# Nanobody design against thermostable hemolysin

The target is thermostable hemolysin from Alteromonadales.

Target sequence, possibly a single domain: MQLLTSSGTIYTVGKGSEEYKSLAKLVSESYLSIHKAHIEPTPDEFVAMQVSNFSKEDFAGAYGVTYPKFGSLFSEKYIDHSIEMIASEFAGTEIVRSQICEIGSFSSFGYKTAAYKLLETLPQILWSKGMKFTLVTLTPVVEKIINKLGYIYHPIGVADISKLPMEQRHKWGSYYDHRPTVFLVDILASAQSTLPLQFGRFNIDVIKINEPVSQKLLSAA

Starting nanobody sequence: QVQLVESGGGLVQAGGSLRLSCTASGRDFEILPTAWFRQAPGKEREFLATVFGSRDSKYYMDSVKGRFTISRDKGKNTVYLQMDSLKPEDTAVYYCTANLGNGRGNRYWGQGTQVTVSS

A model of the two together, with the target as the first chain:
Amino acid sequence: MQLLTSSGTIYTVGKGSEEYKSLAKLVSESYLSIHKAHIEPTPDEFVAMQVSNFSKEDFAGAYGVTYPKFGSLFSEKYIDHSIEMIASEFAGTEIVRSQICEIGSFSSFGYKTAAYKLLETLPQILWSKGMKFTLVTLTPVVEKIINKLGYIYHPIGVADISKLPMEQRHKWGSYYDHRPTVFLVDILASAQSTLPLQFGRFNIDVIKINEPVSQKLLSAA
Amino acid sequence: QVQLVESGGGLVQAGGSLRLSCTASGRDFEILPTAWFRQAPGKEREFLATVFGSRDSKYYMDSVKGRFTISRDKGKNTVYLQMDSLKPEDTAVYYCTANLGNGRGNRYWGQGTQVTVSS
């Protein structure tokens, strides 16, 4: 029995590359399609999954990573307390701001498998970047997925559209109708839960992959 | 095996009060519930309130701030939600949630308790 497989590599895409521009456009198109939202994502970098589908390389999904270098993270506008203090209370030790990133712009671009594979690898990838916690704002659908994957996460608030500047509220379409919840994710604890799921299944690659791999992937599966 | 049991729901008139309780039980460890969510008919489950940390820091959804109070009794593995000035819009199934162990394990959800606010 021959199985048609699509396999992929997950890697980081920085600002200034053509891939970043393509991913930002795909994310914008995804949010328009799903939520009727007109947003332009500006994360510091994307983590993207790329797959071969016959003779084409396609992005199958991505999420944006934002570091708190010079300002507030987007979801901090929903939270009345210091996210460092909240994270420190959950960790039982001091967590500094540079150890907390934000994940946003999560999209699977029509590939359901990509959503699971990106979320399975997310804690390990962020741990490798020196992160201890990540701030996320999740719809119930994505929250159910990370719960099933064994993420360690804590609800800390609600994404209230009234916290956005009034002129920006219409840009989000139906997104806030889903009552998104703001969570802090414990990255190391989540990586410990998700790492066994990854063993032998994916090649996690933090460098750009440029080659078509259809024949090689079939033999590696 | 972990169980979260909510209680204290029921039928109440608008302007009334209810106190919800959620008690965690399990064989070999202490579990402390930390948050309440609710699910109105035809809607997604949504965050209401959380209590966390050694100082019992508290967060509330804006629409319930001032009317609802979250608290907990660590000795009884119980989280409470005091709901005052109830409105028909508060009609929902109310769920508690907890992490296993010292707050680091998998997240568990209760079965829910119905709150119905009339007129």

All structures and outcomes here are computed predictions, and real binding may differ.

## CDR3 and CDR2 around target I152 to I156 and E89

Round 1 makes three replacements in the starting nanobody, the first template: D to G at position 28, N to G at 102 and R to L at 104. Predicted binding is severely impaired. In the template, D28 (CDR1) and N102 (CDR3) have no stable target contact, while R104 (CDR3) forms a salt bridge with target D186. Leucine cannot pair with that charge, but the variant cannot be placed reliably, so the cause is uncertain.

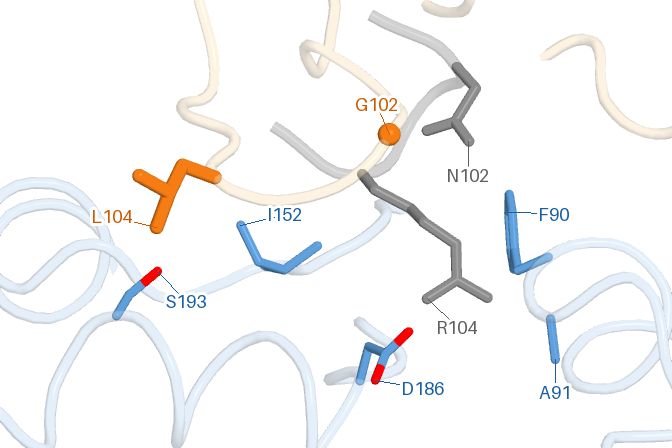
R to L at 104 and N to G at 102, overlaid on the template's pose near target I152 and D186, with old side chains gray, new ones orange and target residues blue. Here and below, any dashes link polar atoms that lie close in one sampled model; the text counts only contacts that most of the models share.

Round 2 tries T to V at position 50, N to T at 99 and R to Y at 107, and is also predicted to impair binding greatly. The template's T50 (CDR2) grazes target P155 and I156. In CDR3, N99 hydrogen-bonds to target H154, and R107 lies against target Y153 and P155, bonding to the Y153 backbone. The variant has no dependable binding mode, and no single replacement can be blamed.

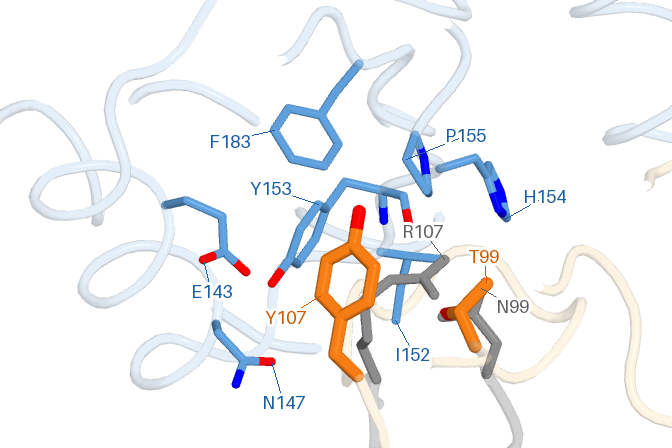
R to Y at 107 and N to T at 99, overlaid on the template's pose near target Y153, H154 and P155.

In round 3, G to W at position 53 and R to G at 104 are predicted to impair binding. G53 (CDR2) only brushes target E89. Tryptophan adds bulk there, and glycine at 104 gives up the charge that meets target D186, but the variant's placement is too uncertain to show new contacts.

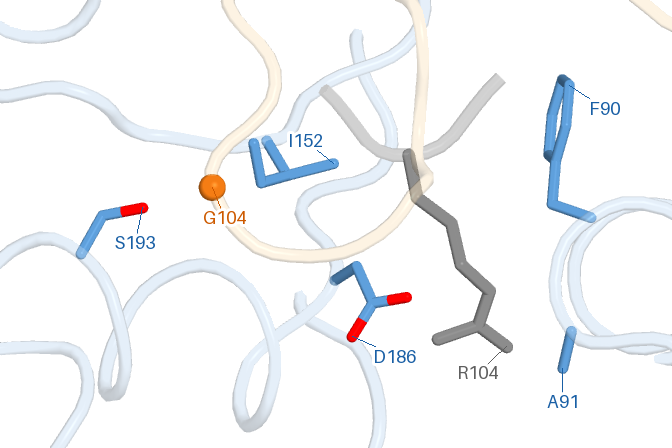
R to G at 104, overlaid on the template's pose near target I152 and D186.

Round 4 changes CDR2 with T to P at position 50, K to E at 58 and Y to N at 59, sharply impairing predicted binding. The template's Y59 rests on target H81 and I156, while T50 and K58 make only marginal contact. No trustworthy pose emerges. Proline may distort the strand, though its effect is not isolated.

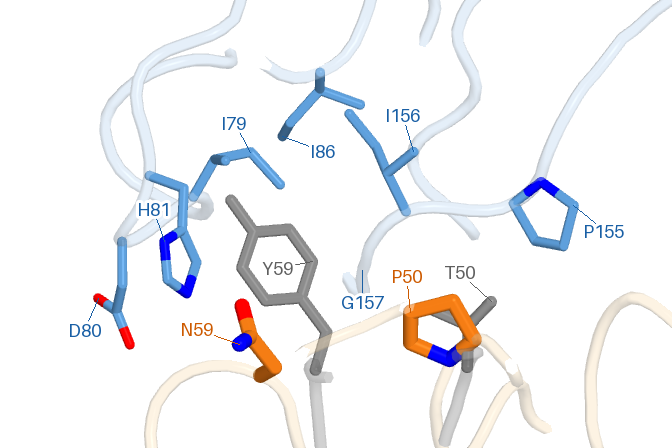
Y to N at 59 and T to P at 50, overlaid on the template's pose near target H81, P155 and I156.

Round 5, G to Y at position 53 alone, is predicted to impair binding, so the starting sequence remains the template. Tyrosine skims target E89 just as glycine does, and the contacts do not explain the loss.

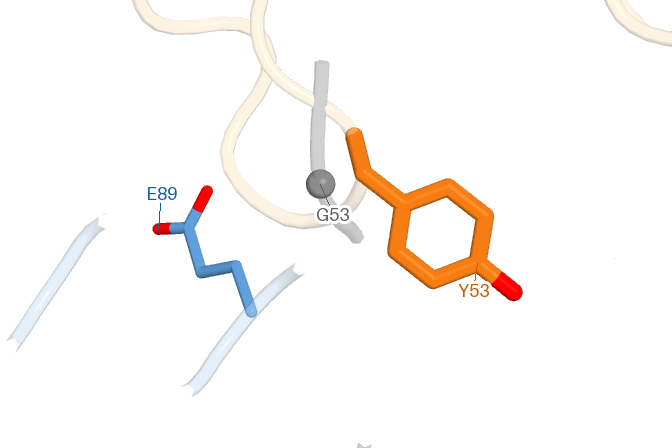
G to Y at 53 beside target E89.

## The loops around target N147, H154 and F90

Round 6 combines L to I at position 32, N to R at 106 and R to L at 107. The set is predicted to improve binding greatly and becomes the template. Position 32 (CDR1) has no lasting target contact with either residue. In CDR3, N106 only grazes target G150 and I152, whereas R106 sits against G150 and hydrogen-bonds to the backbone of target N147.

Binder L107 keeps the packing against target Y153 and P155, whose rings suit a nonpolar partner, and its backbone bonds to target N147. Elsewhere, binder P33 gains contact with target F90 and H154, and binder T50 gains a hydrogen bond to H154. The three replacements share the credit.

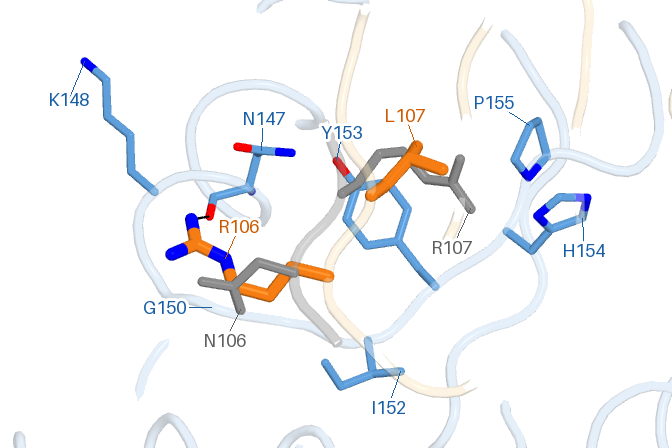
R to L at 107 and N to R at 106 near target N147, G150, Y153 and P155.

In round 7, N to S at position 99 strongly impairs predicted binding. N99 hydrogen-bonds to target H154 and the backbone of target Y153. Serine hardly meets either, probably because it is too short to bridge them. Binder R104 also loses a bond to the backbone of target A91.

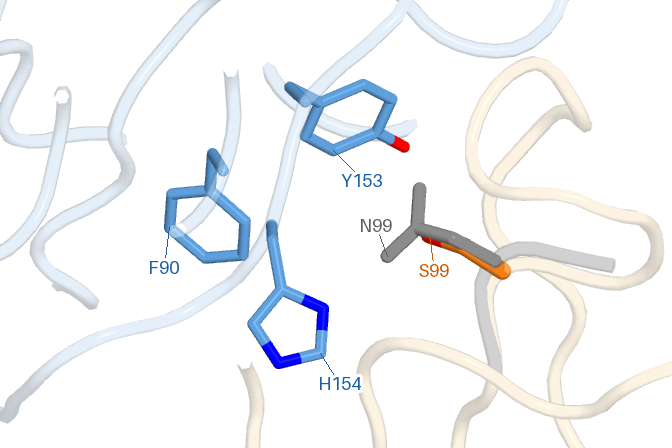
N to S at 99 near target F90, Y153 and H154.

Round 8 tests T to Q at position 50, and a large impairment is predicted. T50 hydrogen-bonds to target H154, while the glutamine variant finds no convincing pose. The longer side chain may not fit, even though it is also polar.

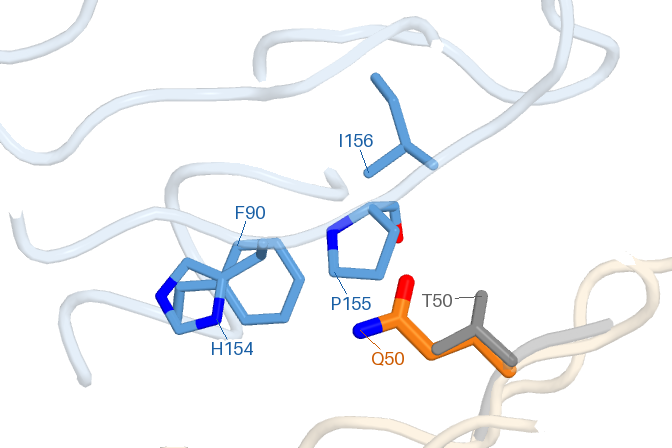
T to Q at 50 near target H154, P155 and I156.

Round 9 makes two CDR1 replacements, P to A at position 33 and T to A at 34. They are predicted to improve binding and are carried forward. A33 nestles against target F90 and H154 as proline does, and position 34 still just reaches H154. Farther away, binder W109 gains packing and a hydrogen bond with target E143, while binder K65 loses its salt bridge to target D80 and binder R104 its bond to target A91. With local contacts unchanged, the benefit may come from a small adjustment in how the nanobody sits.

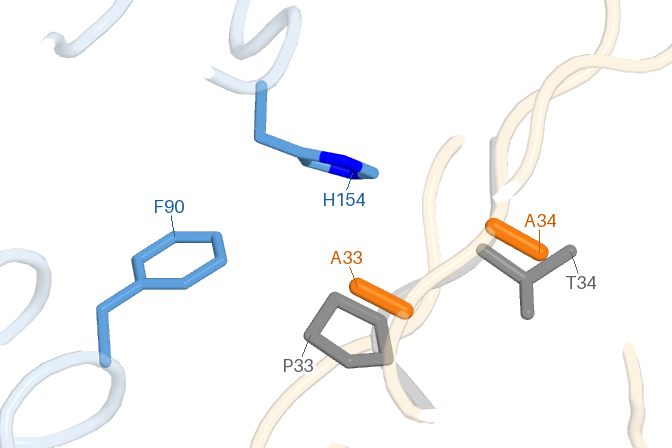
P to A at 33 and T to A at 34 near target F90 and H154.

## CDR2 against the target helix at I86 to F90

Round 10 brings A to H at position 33, F to V at 52 and G to K at 53, which together impair predicted binding heavily. H33 retains alanine's contacts with target F90 and H154. F52 covers target I86, E89 and F90, but the smaller valine misses I86, and K53 makes no stable contact despite the nearby acidic E89. Reduced hydrophobic cover is one plausible cause.

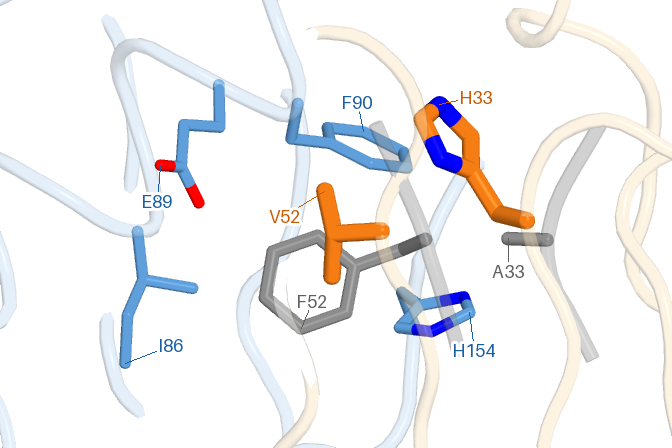
F to V at 52 and A to H at 33 near target I86, E89, F90 and H154.

In round 11, T to V at position 50, F to W at 52 and G to N at 105 are predicted to impair binding severely. W52 keeps phenylalanine's partners and adds target H81, and N105 (CDR3) meets target I152 more closely than glycine does. However, valine lacks the hydroxyl that bonds to target H154. Binder A33 loses H154, binder E44 loses target H178, and binder F47 trades target P155 for V158. The added packing apparently does not make up for these losses.

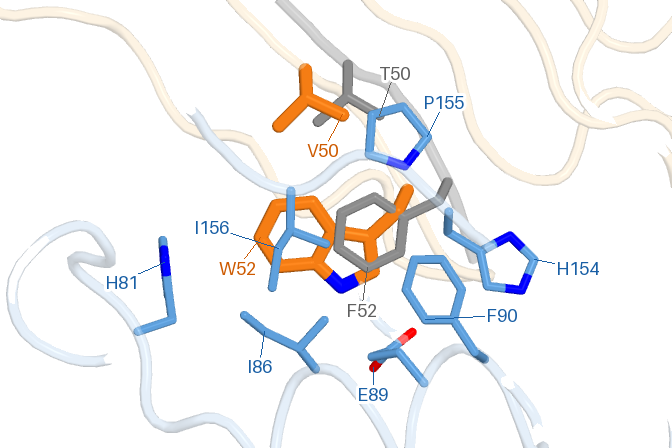
F to W at 52 and T to V at 50 near target H81, I86, F90 and H154.

## CDR3 along the target strand at Y153 to P155

With E to take the place of leucine, round 12 is L to E at position 107, and predicted binding is greatly impaired. Leucine's contacts with target N147, Y153 and P155 give way to packing and a hydrogen bond with H154, and the pose shifts. Binder A34, A35 and T50 gain contacts along the strand, but framework F37, E44 and F47 lose target T181, H178 and I156, respectively. A carboxylate seems poorly suited to the surface that leucine covers.

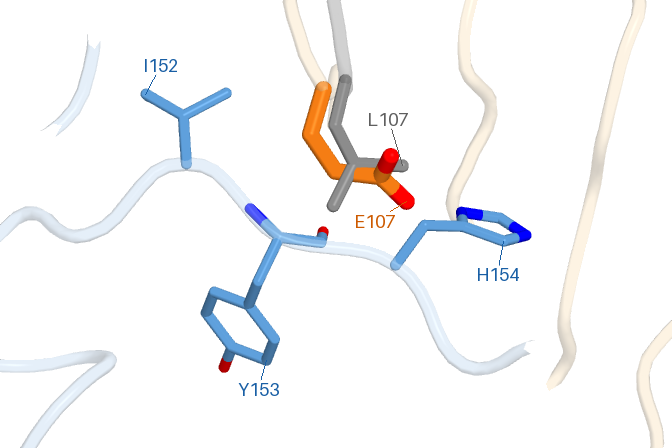
L to E at 107 near target I152, Y153 and H154, with the template overlaid on the variant's pose.

Round 13 joins S to T at position 57, N to S at 99 and R to G at 104, with a large predicted impairment. Position 57 (CDR2) exchanges a hydrogen bond to target E89 for contact with target H81. S99 bonds to target H154 but not to the Y153 backbone, and G104 drops a faint contact with target Q192. Binder F47, F52 and Y59 also shift their packing. Round 7 suggests that serine at 99 could account for much of the loss.

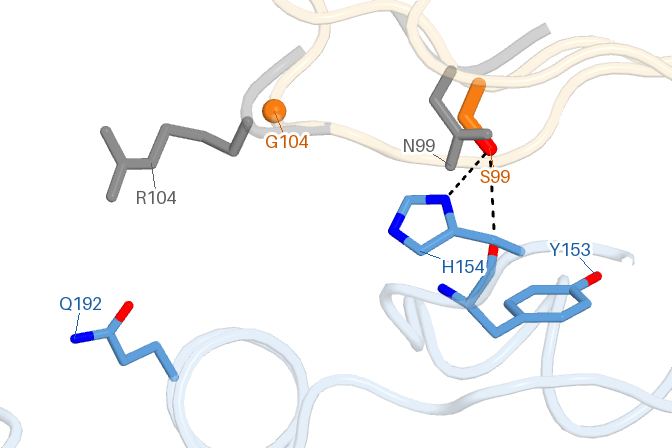
N to S at 99 and R to G at 104 near target Y153, H154 and Q192.

## CDR2 near target I79 to H81 and E89

Round 14, Y to Q at position 59, is predicted to improve binding and enters the template. Tyrosine leans on target H81 and I86, whereas glutamine lies along target I79 and D80 and hydrogen-bonds to the D80 backbone. A flexible amide probably suits this loop's backbone, though the shorter asparagine appears only in round 4's combination and cannot be judged alone. The backbones of binder S54 and K58 gain bonds to target E89 and H81, respectively. Binder F47 gains target V158, while binder W109 loses its packing with target E143.

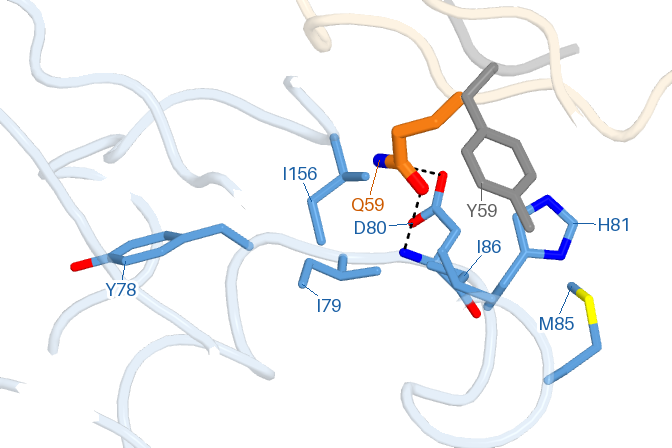
Y to Q at 59 near target I79, D80, H81 and I86.

In round 15, R to K at position 55 leaves predicted binding about the same, and the template keeps arginine. R55 only brushes target E89 and lysine has no persistent contact, so there seems little to gain or lose.

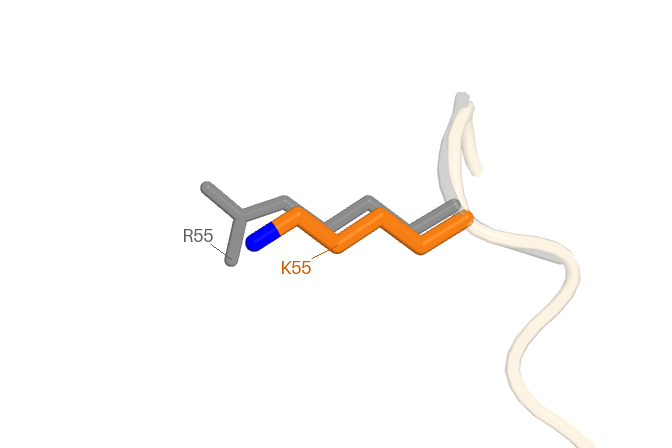
R to K at 55, with no target residue close enough to draw.

## The whole interface

The best design carries the replacements from rounds 6, 9 and 14: I32, A33, A34, Q59, R106 and L107. It is predicted to bind far better than the start, with a confidently modelled interface.

Final sequence: QVQLVESGGGLVQAGGSLRLSCTASGRDFEIIAAAWFRQAPGKEREFLATVFGSRDSKQYMDSVKGRFTISRDKGKNTVYLQMDSLKPEDTAVYYCTANLGNGRGRLYWGQGTQVTVSS

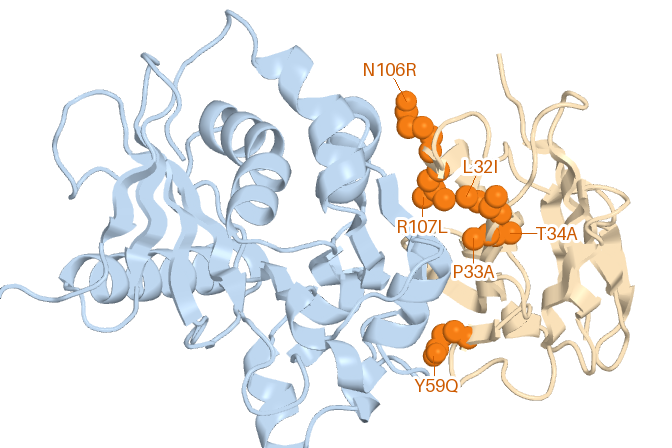
The final complex, with the target pale blue, the binder pale orange and side chains that differ from the start as orange spheres.

The predictions favor a binder that combines well-sized polar groups with hydrophobic cover along target Y153 to V158. Binder T50 and N99 hydrogen-bond to target H154, with the small A33 alongside. Binder F37, F47 and L107 surround target P155, M61 meets target V158, and the long R106 reaches target G150 and I152.

On the target helix at M85 to F90, the predictions favor an aromatic side chain, binder F52, and at the neighboring loop an amide, binder Q59. Framework E46, D62 and K65 complement the charges of target R179, K163 and D80, respectively.

Single replacements argue against serine at binder position 99, glutamine at 50, glutamate at 107 and tyrosine at 53. Changing F52 or removing R104 is disfavored only in combinations, so that evidence is weaker.